# Nanobody edits against a DUF2796 domain-containing protein from *Gemmatimonas*

The target is a DUF2796 domain-containing protein from *Gemmatimonas*; the binder is a nanobody, numbered sequentially along its chain.

Target sequence: MQVPSAITLAGAISSRLAAICGTRSPLRCAPALLVAIALPVTASAQHVHGEARLIVGVEGRTGQAELRATGEDLFGFEHAARTAEERTKQTQIFTRLRTEGAKLLRFDPSLGCQVAAKNVRIDESGDHGEVVASYTINCRVAPQGKPLRFGISSAFPGIDRVSVQLVSDTAQTGATISRDRGQVVP

Starting nanobody: QVQLQESGGGLVQAGGSLRLSCATSTHTFPPLLMAWFRQAPGKEREFVAVLDNVTDDTDYANSVKNRFTISRDNAKNTVYLQMNSLKPEDTAVYYCAASLELLFDSSGSVYYNWGQGTQVTVSS

The structures are computer models and every binding outcome is a prediction computed from them; nothing here was measured.

## E101M in CDR3

The edit E101M leaves predicted binding about unchanged, so the starting design remains the best design so far. In the start, the binder's E101 hydrogen-bonds to the target's N119 and packs against R121. M101 cannot keep the hydrogen bond but still packs against R121. Elsewhere, V50 and L102 gain packing on the target's I7 and V120, while T28 loses a backbone hydrogen bond with A80 and L32 loses V120. These small gains and losses probably offset one another.

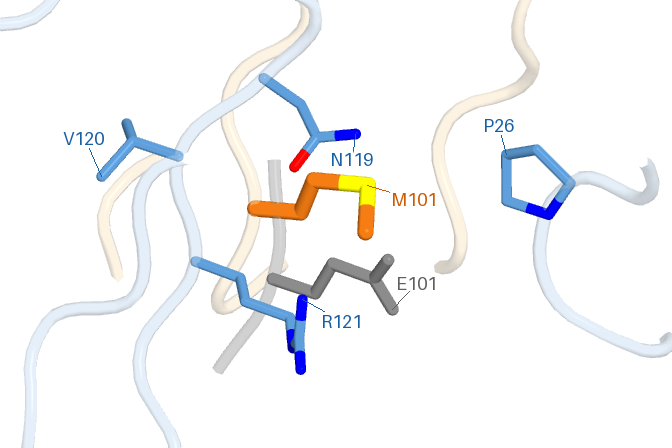
E101M in close-up, with the old side chain in gray, the new one in orange and target residues including N119, V120 and R121 in blue. In every panel, a dashed line is a polar contact in that particular model; some don't hold up in repeat predictions, and the text doesn't count them.

## L32I in CDR1

With L32I, the nanobody is predicted to bind more weakly, and the edit is dropped. L32 packs against the target's F94, V120 and I122, a greasy patch. I32 is just as hydrophobic, but it keeps only V120 and I122. The pose also shifts: D56 loses its salt bridge with the target's R87, P30 leaves A80, and F104 leaves V120. L102 gains a backbone hydrogen bond to N119. The likely reason is that the differently shaped side chain fills this patch less well.

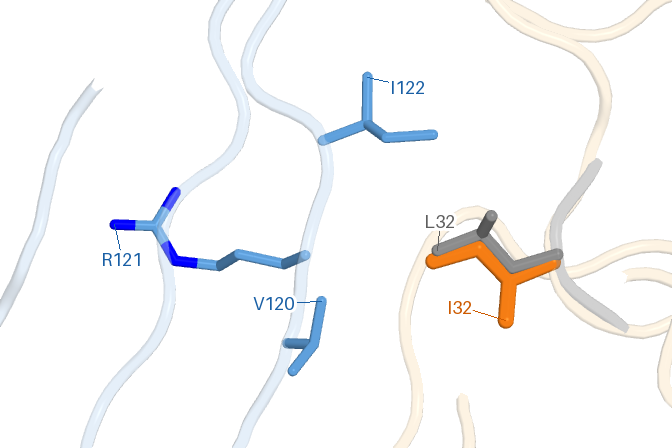
L32I in close-up, the old binder laid onto the new pose, with the target's V120, R121 and I122.

## T26I in CDR1 and D52E in CDR2

Making T26I and D52E together produces no real change in predicted binding, and neither edit is kept. T26 only grazes the target's E124, and I26 has no lasting contact. D52 lies lightly against I13 and R98; the longer E52 forms a salt bridge with R98. L32 also gains R121, but T28 loses its backbone hydrogen bond with A80. An acid at 52 clearly suits the positive R98, though the new salt bridge brings no net gain here.

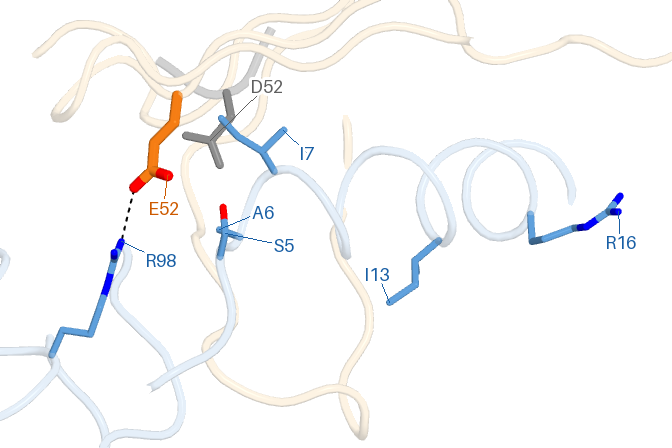
D52E in close-up, with target residues including I13, R16 and R98.

## L32T in CDR1 and L102K in CDR3

The double mutant L32T, L102K is predicted to bind far more weakly, so the best design so far stays as it was. The model no longer places the binder reliably, which leaves no new contacts to read. In the start, L32 packs on F94, V120 and I122, and L102 pairs with V120 through backbone hydrogen bonds. Threonine is smaller and more polar than leucine, a plausible mismatch for that hydrophobic patch, but the pair cannot show how much of the damage comes from K102.

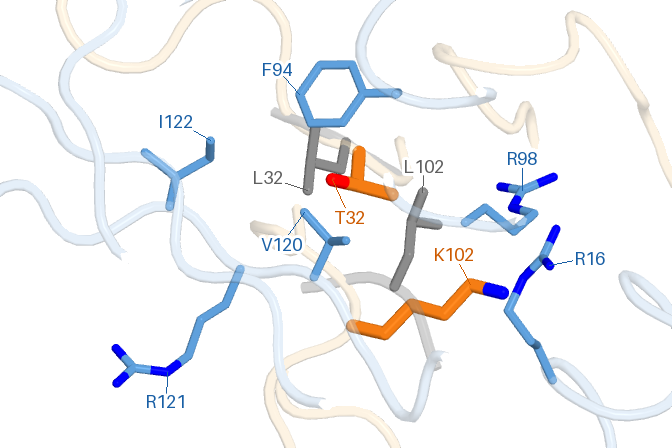
L32T and L102K in close-up, laid onto the earlier design's pose, with target residues including F94, R98, V120 and I122.

## E101D and S106E in CDR3

Combining E101D with S106E is also predicted to weaken binding greatly, and both edits are discarded. Again the model gives no dependable interface. D101 keeps the negative charge of E101 on a shorter side chain, which may reach N119 and R121 less well. Losing the N119 hydrogen bond cannot be the whole story, because E101M loses it at no cost. S106 merely brushes the target's A19, and the effect of a charge there is not isolated.

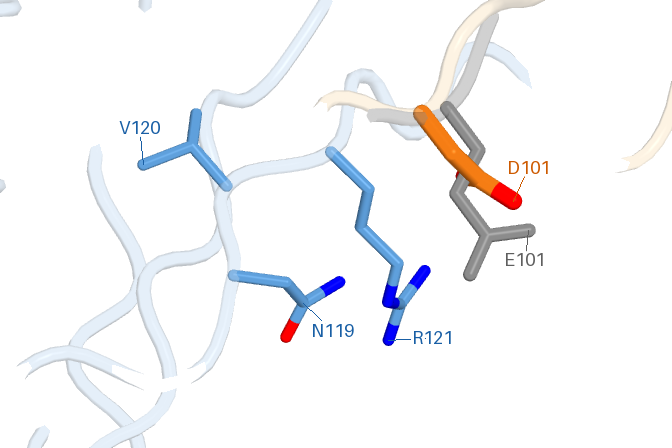
E101D in close-up, with the target's N119, V120 and R121.

## S109Y and Y112F in CDR3

For S109Y with Y112F, predicted binding stays level, and the starting design is still the one to beat. Neither original residue has a steady contact with the target. Y109 reaches only far enough to graze I20, and F112 touches nothing. Side chains that make so little contact would be expected to matter little.

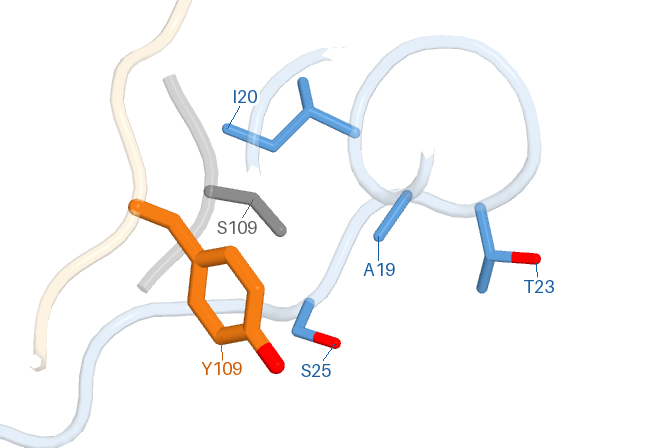
S109Y in close-up, with the target's A19, I20, T23 and S25.

## D52Q in CDR2 and E101Q in CDR3

The mutant carrying D52Q and E101Q is predicted to bind much more weakly, and nothing is carried forward. The binder's placement becomes unreliable. Both edits swap an acid for a neutral amide, D52 near the target's R98 and E101 beside N119 and R121. Since E101M removes the charge at 101 without harm, the lost charge at 52 is a reasonable suspect, but this pair does not prove it.

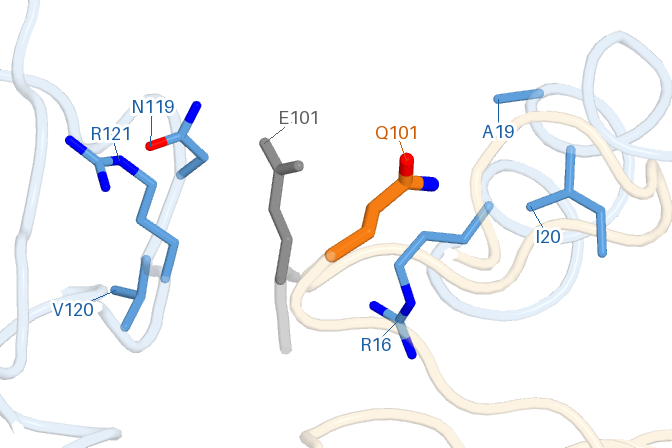
E101Q in close-up, laid onto the earlier design's pose, with target residues including N119, V120 and R121.

## T55N in CDR2 and F104Y in CDR3

T55N and F104Y together come out about even with the starting design, which is retained. Y104 reproduces every contact of F104: packing on the target's R98, A117, K118, N119 and V120, plus the backbone hydrogen bonds with K118. That fits the chemistry, as tyrosine keeps the aromatic ring and adds only a hydroxyl. T55 loses a faint touch on R98 when it becomes asparagine.

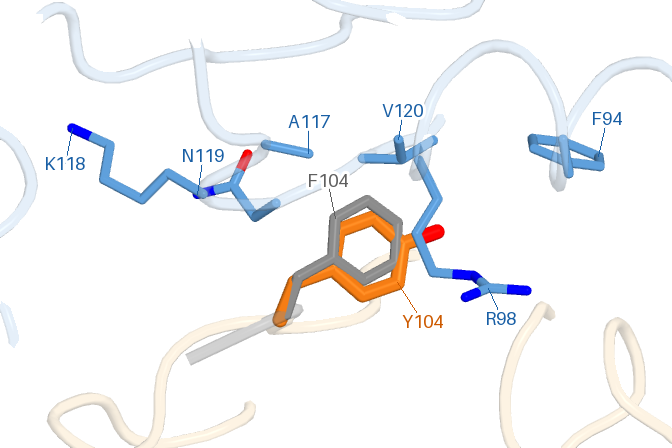
F104Y in close-up, the old binder laid onto the new pose, with target residues including R98, A117, K118 and N119.

## D59L in CDR2 and V110H in CDR3

D59L and V110H, made together, are predicted to weaken binding severely, so both are rejected. D59 only skims the target's I13 and S14, and V110 has no steady contact at all. The model finds no trustworthy pose for the mutant. The contacts do not explain so large a loss, nor which edit causes it.

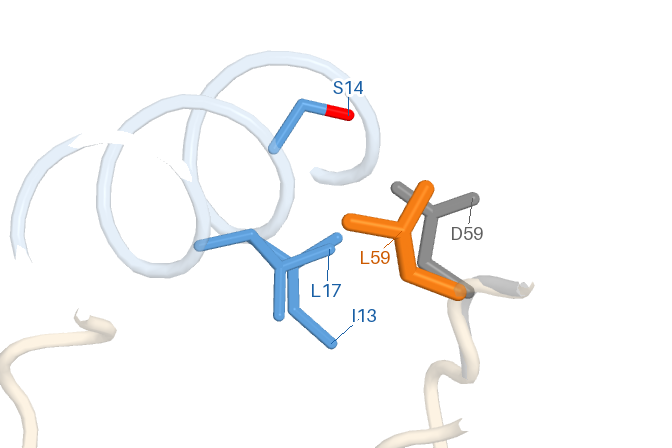
D59L in close-up, laid onto the earlier design's pose, with the target's I13, S14 and L17.

## S106L and Y111P in CDR3

The pair S106L, Y111P makes little difference to predicted binding, and the best design so far is unchanged. L106 trades S106's light touch on A19 for packing on R16. P111 gives up a slight contact between Y111 and the target's C29. One modest contact gained at the edge of the interface seems not to count for much.

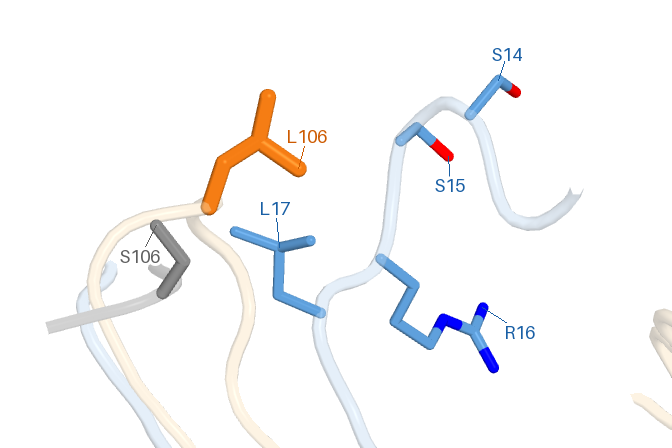
S106L in close-up, with the target's S14, S15, R16 and L17.

## Y111W in CDR3

On its own, Y111W is predicted to bind about as well as the starting design, and it is not adopted. The larger aromatic ring makes no steady contact and loses the faint one to C29. Position 111 probably sits too far out for its side chain to contribute much.

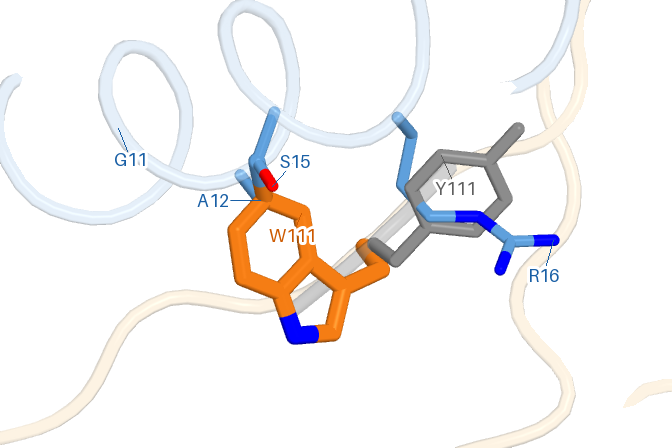
Y111W in close-up, the old binder laid onto the new pose, with the target's G11, A12, S15 and R16.

## T28R in CDR1 and Y112K in CDR3

With T28R and Y112K, the nanobody is predicted to bind more tightly, and both edits enter the new best design so far. T28 holds A80 and E124 through hydrogen bonds and packs on G129. R28 instead forms a salt bridge with the target's E124, hydrogen-bonds to the backbone of D127, and packs on E78, H128 and G129. H27 takes over the backbone pairing with A80, while N53 and V54 lose backbone hydrogen bonds to R87 and T91. A positive side chain suits this acidic corner, which probably helps. K112 touches nothing, but its share is untested.

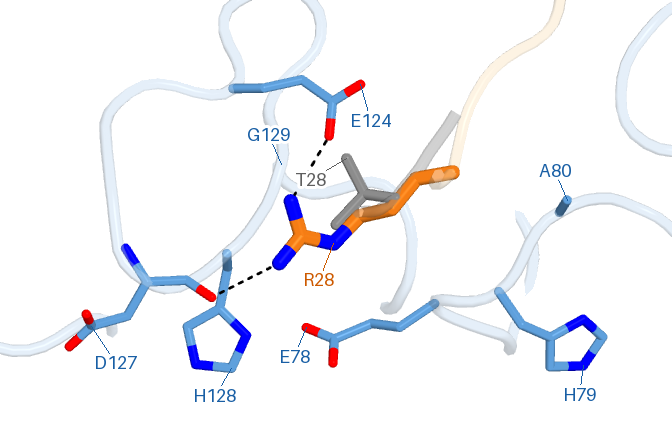
T28R in close-up, with target residues including E78, E124, D127 and H128.

## D52G and T55V in CDR2

D52G with T55V is predicted to bind far more weakly, leaving the R28, K112 design in place. In that design D52 forms a salt bridge with the target's R98; G52 has no side chain to replace it. V55 adds only a light touch on F94 and R98. V54 also leaves R98, and E101 loses its hydrogen bond to N119. The missing charge at 52 is the likeliest cause, consistent with D52E being tolerated, though T55V is not ruled out.

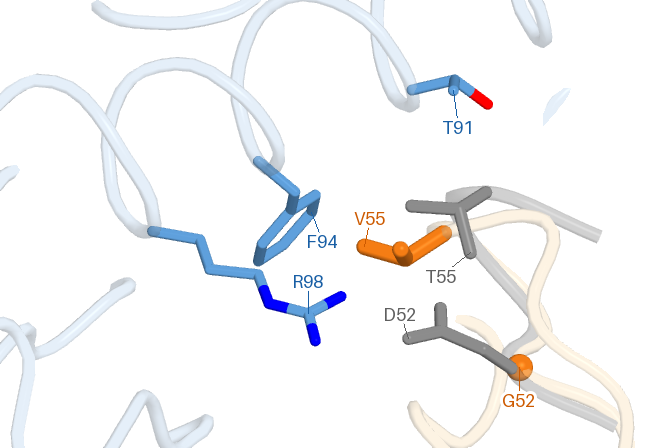
D52G and T55V in close-up, the old binder laid onto the new pose, with the target's T91, F94 and R98.

## L102F in CDR3

The single edit L102F is predicted to tighten binding, and F102 joins R28 and K112 in the best design so far. The listed contacts do not change: both residues pack on the target's R98 and pair with V120 through backbone hydrogen bonds. The gain may come from the broader aromatic ring, which can interact favorably with a positively charged arginine.

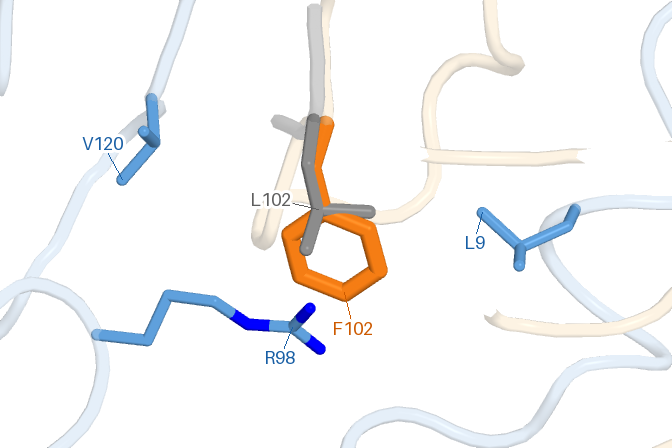
L102F in close-up, the old binder laid onto the new pose, with the target's L9, R98 and V120.

## L103D and S109G in CDR3

L103D and S109G together are predicted to bind more tightly still, so both are carried forward. L103 packs on the target's N119, whereas D103 only lightly touches K118 and N119. An acid near the positive K118 is a plausible benefit even without a firm contact. N74 also gains a backbone hydrogen bond to R87. Residue 109 touches nothing before or after, and the pair does not separate its effect.

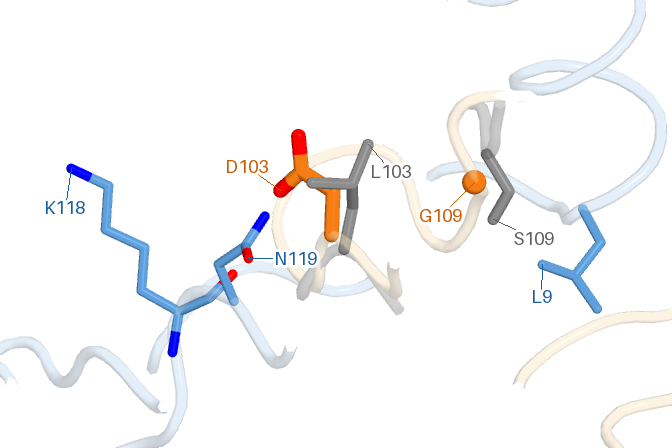
L103D and S109G in close-up, with the target's L9, K118 and N119.

## V54L in CDR2 and K112R in CDR3

The mutant with V54L and K112R is predicted to bind far more weakly, and V54 and K112 stay. V54 packs on the target's F94 and R98, and the bulkier leucine may not fit there. K112R keeps the positive charge at a position without contacts, so it looks the less likely culprit. With no reliable pose for the mutant, this remains a guess.

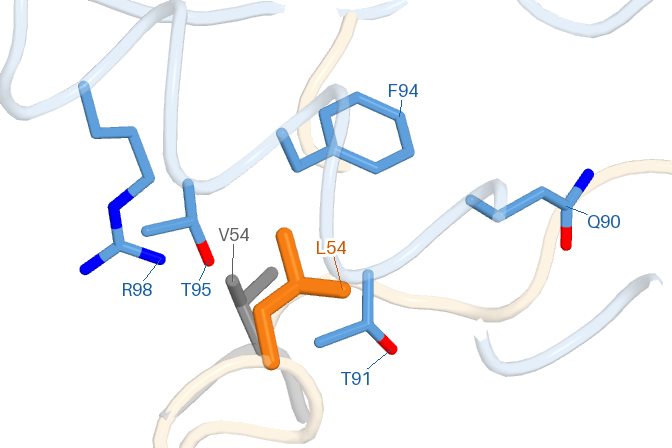
V54L in close-up, laid onto the earlier design's pose, with target residues including T91, F94 and R98.

## F104A and S107P in CDR3

F104A and S107P leave predicted binding roughly where it was, and neither is kept. A104 loses the packing on R98 and A117 but retains contact with K118, including the backbone hydrogen bonds. Meanwhile F102 and D103 each gain a hydrogen bond to N119, which may compensate for the lost ring. S107 has no steady contact, and neither does P107.

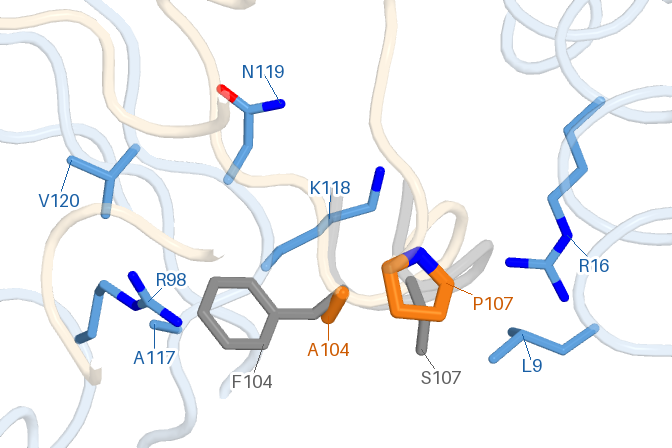
F104A and S107P in close-up, with target residues including R98, A117, K118 and N119.

## D103L in CDR3

Returning position 103 to leucine, D103L, is predicted to weaken binding greatly, so D103 stays. L103 regains its packing on the target's N119, yet the design fares much worse. Contact alone therefore does not explain the result; the lost negative charge near K118 is the likelier reason. As a lone edit, it shows that D103 matters in this design.

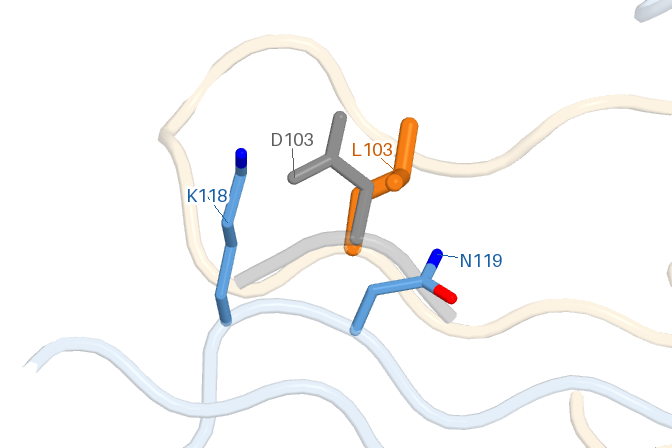
D103L in close-up, with the target's K118 and N119.

## The resulting design

The overall best design carries T28R, L102F, L103D, S109G and Y112K, and is predicted to bind far more tightly than the start.

Final nanobody: QVQLQESGGGLVQAGGSLRLSCATSTHRFPPLLMAWFRQAPGKEREFVAVLDNVTDDTDYANSVKNRFTISRDNAKNTVYLQMNSLKPEDTAVYYCAASLEFDFDSSGGVYKNWGQGTQVTVSS

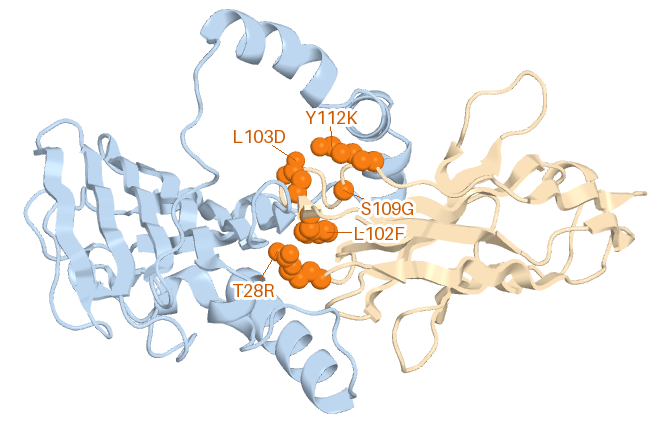
The whole final complex, with the target in pale blue, the binder in pale orange and the side chains that differ from the start as orange spheres.

## What this target wants from a binder

The predictions favor a hydrophobic core in CDR1. F29 packs among the target's G71, F75, I122 and V131, while L32 covers F94, V120 and I122. Leucine is the best residue tried at 32: isoleucine is weaker, and threonine appears only in a pair that fails badly.

Around that core, charge should complement the target. Arginine at 28 suits the acidic corner around E78, E124 and D127, although the final model shows it packing there without the salt bridge to E124 seen when it was introduced. At 52, an acid facing R98 is favored: glutamate is tolerated, while both mutants without an acid fare much worse, each with a second edit. An acid at 103, near K118, has the clearest support, since restoring leucine alone is costly.

Along CDR3, backbone hydrogen bonds from L100, F102 and F104 to the target's I122, V120 and K118 hold the loop in place. Phenylalanine is favored at 102, against R98. Position 104 is more forgiving, as tyrosine and even alanine hold level in their pairs. At 101, methionine is tolerated, but the pairs containing aspartate or glutamine fail, so glutamate remains the safer choice.

Best avoided are polar replacements at 32, loss of the acid at 52, and leucine at 103. Caution is also wise with leucine at 54 or 59, where the paired edits leave the cause open. Changes at 111 do little, and the contributions of K112 and G109 remain unresolved.